The starting design is a 125-residue nanobody directed at a tautomerase family protein from Lactobacillaceae.

Target sequence: MPLMRIDVIKGHDEKYLQALLDTSYQVLLNTFGVPDGDRYQIITQHEPFEMNILDAGLGIERSKDVVVFQITTRSRNVTQKRAFYEQLANGLKERIGLDPKDLMVSLSTNGDSDWSFGYGKAQFVDGPLH

Starting nanobody: QVQLQESGGGLVQAGGSLRLSCAASGRTSSGLPTGWFRQAPGKEREFVAAISWSGVNTKYVDSVKGRFTISRDNSKNTVYLEMNSLKPEDTAVYYCGAGLLFDPKRVRESDFKYWGQGTQVTVSS

Numbering runs sequentially along each chain, not by an antibody scheme. The nanobody sits across two target helices and an adjoining loop. In CDR2, Trp53 and Ser54 hydrogen-bond to target Asn30, while Val56 and Asn57 cover the target loop from Gly33 to Asp36. CDR1 reaches target Asn30 and Gln87, and CDR3 lies along the helices, where its Asp111 forms a salt bridge with target Arg95. All structures and effects here are computed, and none has been confirmed by experiment. This design is our first lead.

In silico, Ser54Tyr/Asn57Tyr/Arg108Gln should sharply lower affinity. No reliable pose emerges. Asn57 had hydrogen-bonded to the backbone of target Val34 and Asp36, and Ser54 to that of target Asn30. Two aromatic rings may crowd this close fit, though I cannot separate them from the change at Arg108, near target Arg95.

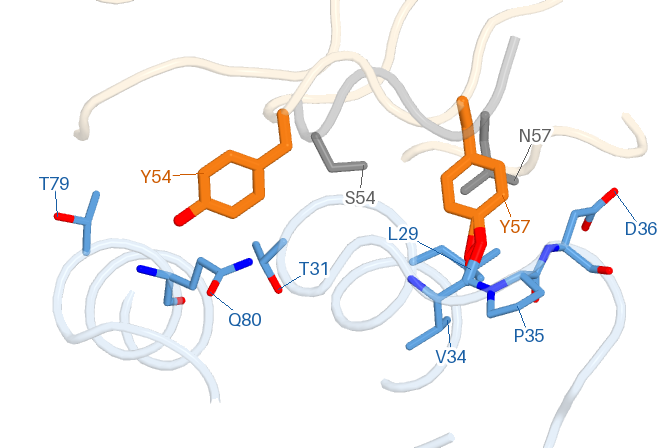
Asn57Tyr and Ser54Tyr near target Thr31, Val34, Pro35 and Asp36, with old side chains gray, new ones orange and target residues blue. In every panel, a dashed line is a polar contact in that particular model; some don't hold up in repeat predictions, and the text doesn't count them.

Our model suggests that Ser54Asn greatly hinders recognition. The complex no longer settles into a trustworthy arrangement. Serine's bond to target Asn30 runs backbone to backbone, which asparagine could also manage, so I suspect the longer side chain lacks room.

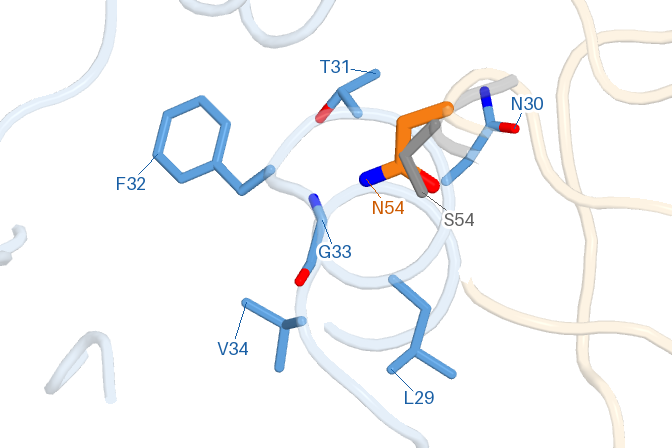
Ser54Asn, overlaid on the lead's pose, beside target Leu29 through Val34.

For binding, Thr28Tyr/Val56Thr/Leu101Met presumably makes the nanobody far inferior to the current lead, with no convincing pose predicted. Thr28 had no lasting contact, but Val56 rested on target Gly33 and Pro35, and Leu101 on target Thr23 and Arg95. Making one more polar and the other more flexible may loosen both patches.

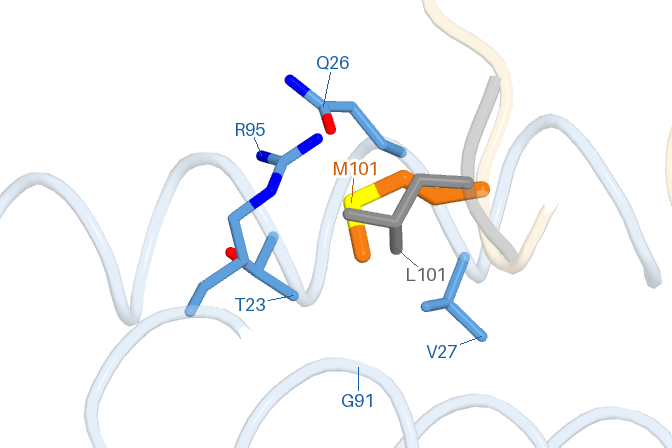
Leu101Met among target Thr23, Gln26, Val27 and Arg95.

Computationally, Ser52Met/Trp53Thr should cut affinity severely. The docking becomes uncertain. Trp53 had spread over target Thr31, Thr79 and Ala83, a surface threonine is too small to cover. Methionine also adds bulk where Ser52 only grazed target Leu29 and Asn30, so either mutation could be responsible.

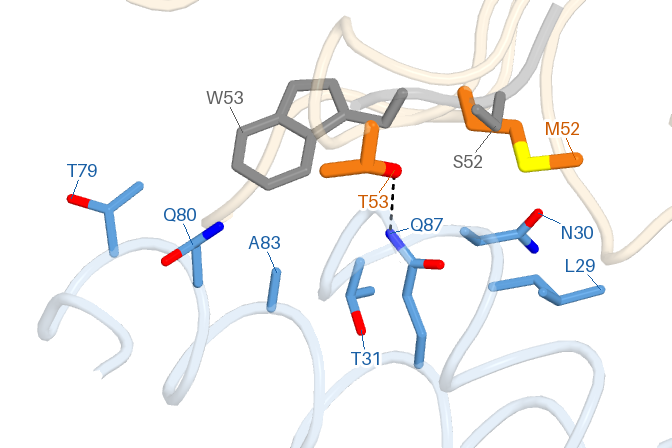
Trp53Thr and Ser52Met facing target Asn30, Thr31, Thr79 and Ala83.

The model suggests that Gly31Ser leaves recognition essentially unchanged. The residue's backbone hydrogen bond moves from target Gln87 to target Asn30, apparently an even trade. Glycine stays.

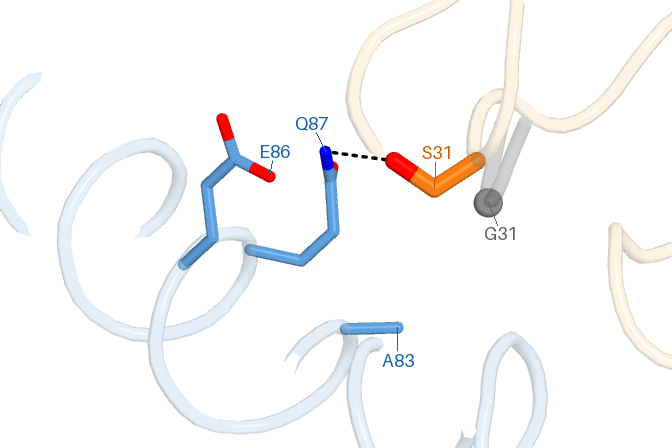
Gly31Ser near target Ala83, Glu86 and Gln87.

As a binder, Ser54Thr/Ser110Arg is predicted to be superior to the current lead, and it takes over. Thr54 leans on target Gly33 in place of serine's backbone bond, and Trp53 gains packing against target Asn30. Threonine's compact branch plausibly fits where asparagine's longer reach does not. Position 110 has no stable contact before or after, but neither mutation is tested alone.

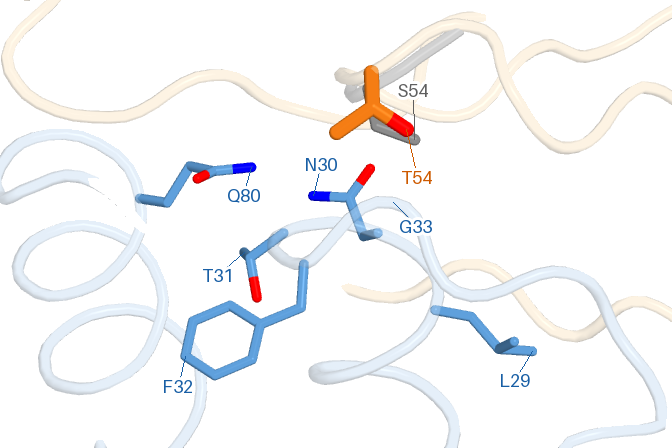
Ser54Thr beside target Asn30, Thr31 and Gly33.

In silico, Leu32Met/Asn57Asp/Leu101Met should weaken binding drastically. The model cannot place this mutant with confidence. Asn57 now bonds to the backbone of target Leu29, Val34 and Asp36, and aspartate would remove its side-chain donor while putting negative charge near target Asp36. That is my main suspect, although Leu101 also packed on the target and Leu32 brushed it.

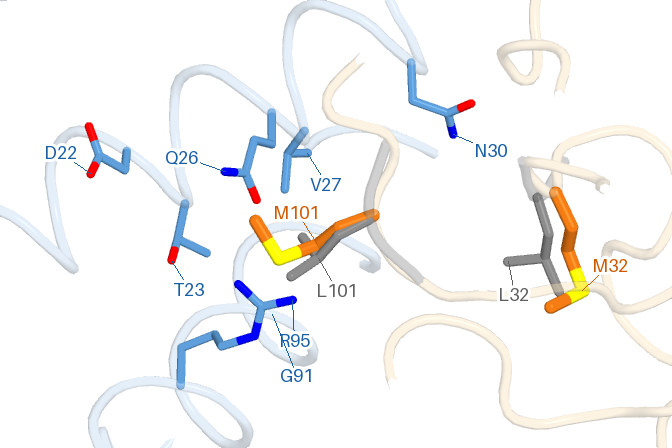
Leu101Met and Leu32Met, overlaid on the lead's pose, near target Thr23, Gln26, Asn30 and Arg95.

Our model suggests that Pro33Ala enhances recognition, so it joins the lead. Proline only rested against target Asn30, whereas alanine makes a backbone hydrogen bond to it, probably using the amide hydrogen that proline lacks. CDR2 also draws in: Ser52 packs on target Asn30, Trp53 adds a backbone-to-backbone bond with it, and Thr54 reaches target Thr31. Leu101 lets go of target Thr23.

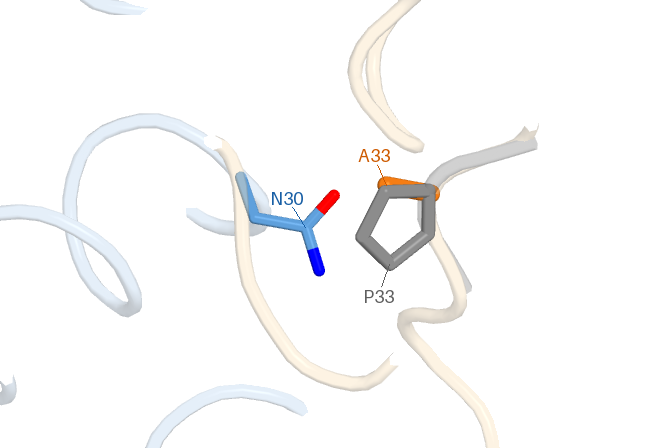
Pro33Ala next to target Asn30.

In terms of predicted binding, Phe102Tyr falls far below the current lead. No dependable pose remains. Phe102 had packed on target Asn30 and paired its backbone with that of target Gln26. Since only a hydroxyl is added, I infer that the ring's tip has no room or no polar partner.

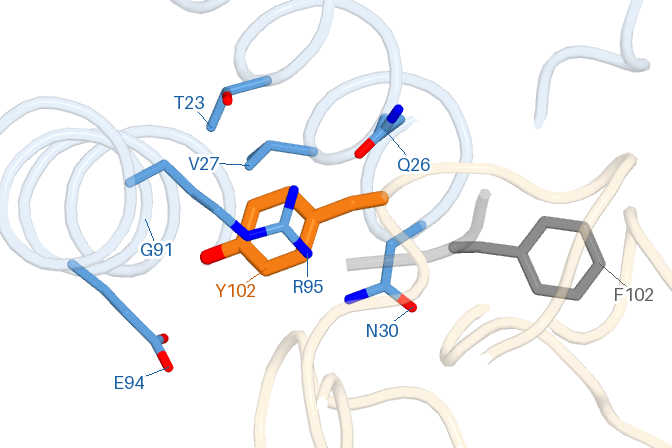
Phe102Tyr, overlaid on the lead's pose, near target Gln26, Val27 and Asn30.

By calculation, Asp103Glu should not appreciably alter affinity. The longer acid hydrogen-bonds to target Gln26, which aspartate simply lay against, and Phe102 picks up target Leu29. Nanobody Arg110, however, comes near the like-charged target Arg95, perhaps offsetting those gains. Aspartate is retained.

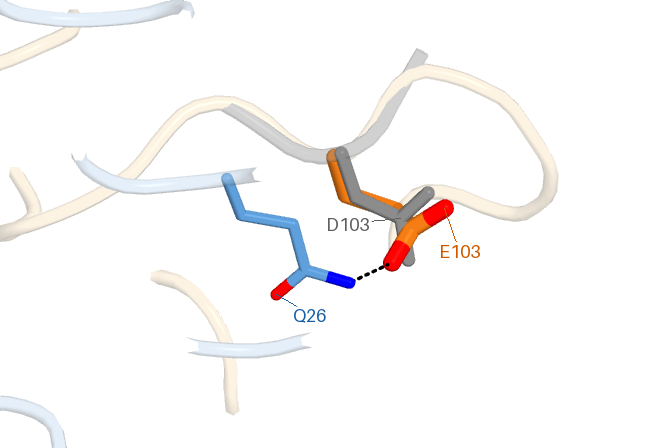
Asp103Glu beside target Gln26.

The model suggests that Gly31Ser/Leu32Ser/Asp103Lys badly impairs recognition. The binding mode is left unresolved. Gly31Ser was harmless in an earlier background, which points toward the other two. Leu32 only skimmed target Asn30 and Gln87 but may support CDR1, and lysine reverses the charge lying against target Gln26.

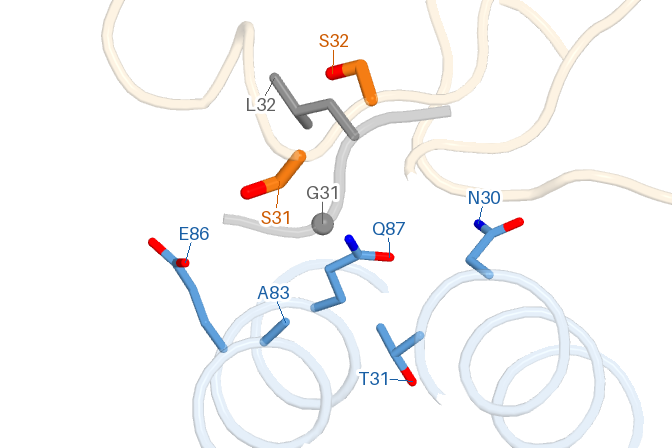
Gly31Ser and Leu32Ser near target Asn30, Thr31 and Gln87.

For binding, Leu101Gln presumably leaves the nanobody well behind the current lead, as the prediction finds no secure pose. Leucine had packed against target Gln26, Val27 and Arg95, a surface that probably suits a branched hydrocarbon better than an amide. Both mutants containing Leu101Met agree with this, though neither isolates it.

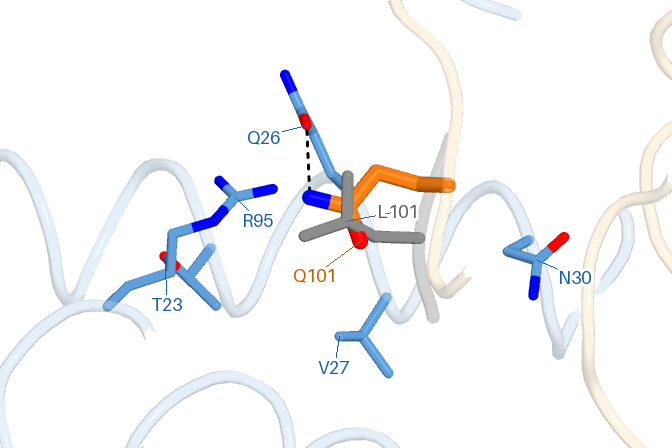
Leu101Gln among target Gln26, Val27 and Arg95.

In silico, Ser29Asn/Leu100Tyr/Asp111Arg should raise affinity, and all three mutations are carried forward. Tyr100 keeps leucine's backbone bond to target Asn30 and its packing on target Gln87 and Asn90, then extends onto target Gly91, where the missing side chain leaves room for a ring. Nanobody Asn29 gives up serine's hydrogen bond to target Glu86. Arg111 exchanges the salt bridge for packing against target Arg95 despite their like charges, while Leu101 and Arg108 move away from that residue. Tyrosine is an appealing explanation, but these mixed contacts do not settle the credit.

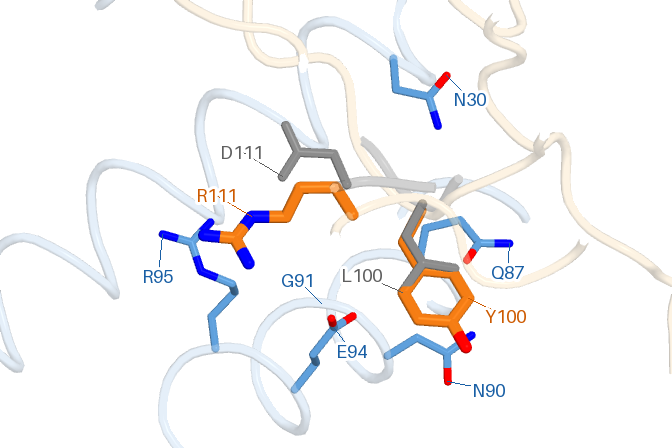
Leu100Tyr and Asp111Arg near target Gln87, Asn90, Gly91 and Arg95.

Our model suggests that Ser52Asn strongly hinders recognition. Serine had nestled against target Asn30, whereas asparagine bonds to the backbone of target Leu29. Leu101 gains a bond to target Asn30, and Phe102 reaches target Val27 and Gln87, but Ala33 and Trp53 lose their backbone bonds to target Asn30. The larger side chain seems to pry that network apart.

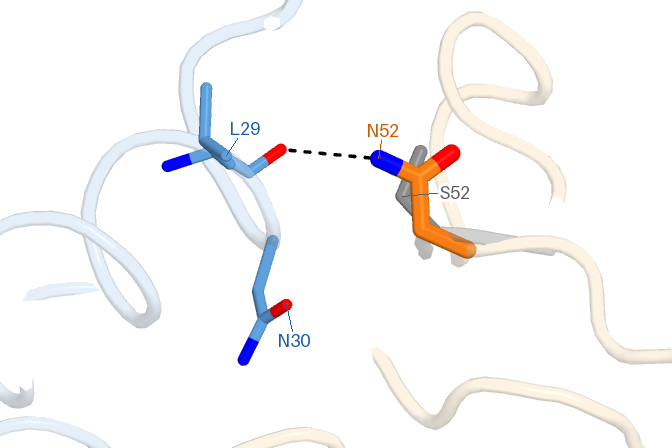
Ser52Asn beside target Leu29 and Asn30.

As a binder, Asp103Thr is expected to be inferior to the current lead. Threonine still lies against target Gln26, Leu101 swaps target Val27 for Arg95, and Phe102 gains target Leu29. These shifts do not clearly explain the decline. Given that glutamate was tolerated, the negative charge may matter.

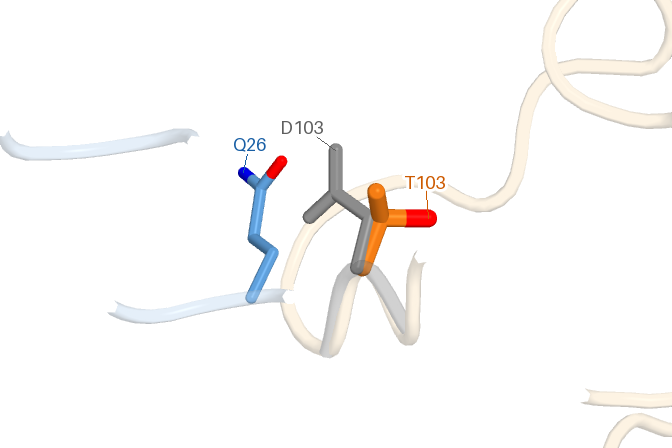
Asp103Thr against target Gln26.

Computationally, Ser52Ile/Asp103Ser should lower affinity steeply. No credible pose is found. Isoleucine adds bulk against target Asn30, as methionine and asparagine did, and serine removes the acid beside target Gln26. Either could contribute.

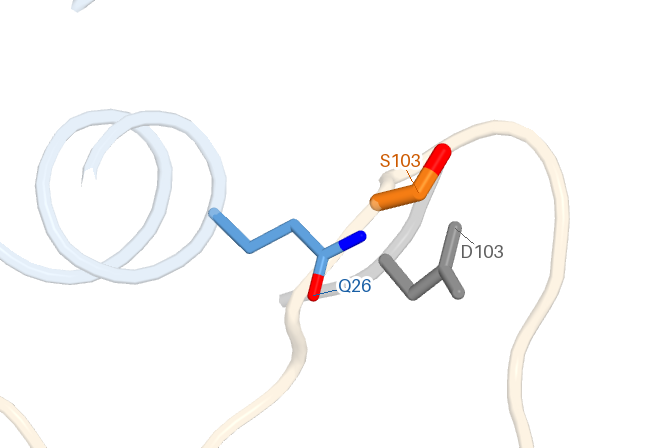
Asp103Ser, overlaid on the lead's pose, next to target Gln26.

The model suggests that Arg110Lys has no real effect on recognition. Both side chains are positive and only brush target Glu94, so little changes. Arginine stays.

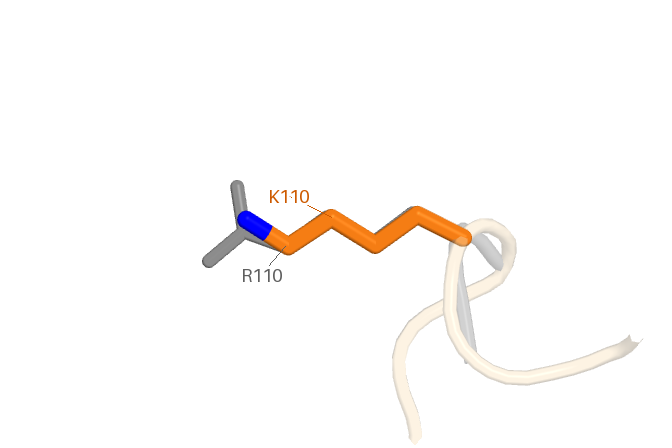
Arg110Lys, with no target residue near enough to draw.

The best design is therefore Ser29Asn/Pro33Ala/Ser54Thr/Leu100Tyr/Ser110Arg/Asp111Arg, which has a confidently modelled interface and is predicted to bind far better than the starting nanobody.

Final sequence: QVQLQESGGGLVQAGGSLRLSCAASGRTNSGLATGWFRQAPGKEREFVAAISWTGVNTKYVDSVKGRFTISRDNSKNTVYLEMNSLKPEDTAVYYCGAGYLFDPKRVRERRFKYWGQGTQVTVSS

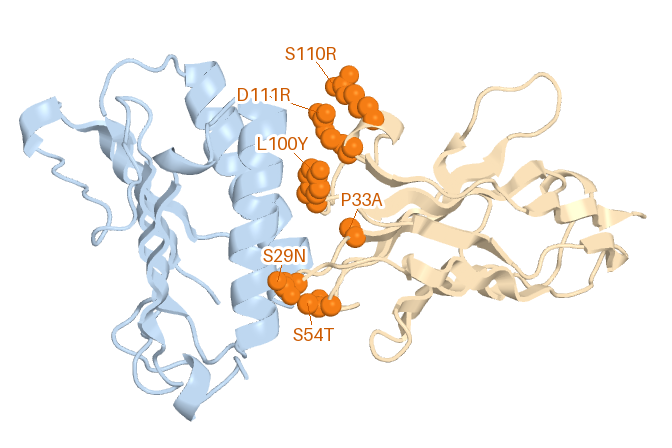
The final complex, with the target pale blue, the nanobody pale orange and the mutated side chains as orange spheres.

What the predictions favor, above all, is a close backbone fit around target Asn30, which in the final design hydrogen-bonds to the main chain of nanobody Ala33, Trp53, Thr54 and Tyr100. That calls for alanine rather than proline at 33, a small serine at 52 and a compact threonine or serine at 54. Beside them, the favored design keeps the broad Trp53 over target Thr31, Thr79, Gln80 and Ala83, Val56 on the target loop, and the Asn57 amide bonded to the target backbone, although those three were only ever changed in combination.

In CDR3, the predictions favor hydrophobic Leu101 on target Gln26 and Val27, an unsubstituted phenyl ring at 102, and an acid at 103. Tyrosine at 100 appears to suit the helix face around target Gly91, and Lys113 ends up in a salt bridge with target Glu94, while positions 31 and 110 accept conservative swaps. The things to avoid are extra bulk at 52, longer side chains at 54, added polarity at 101 or 102, loss of the acid at 103, and any new hydrogen bond gained at the expense of the network around target Asn30.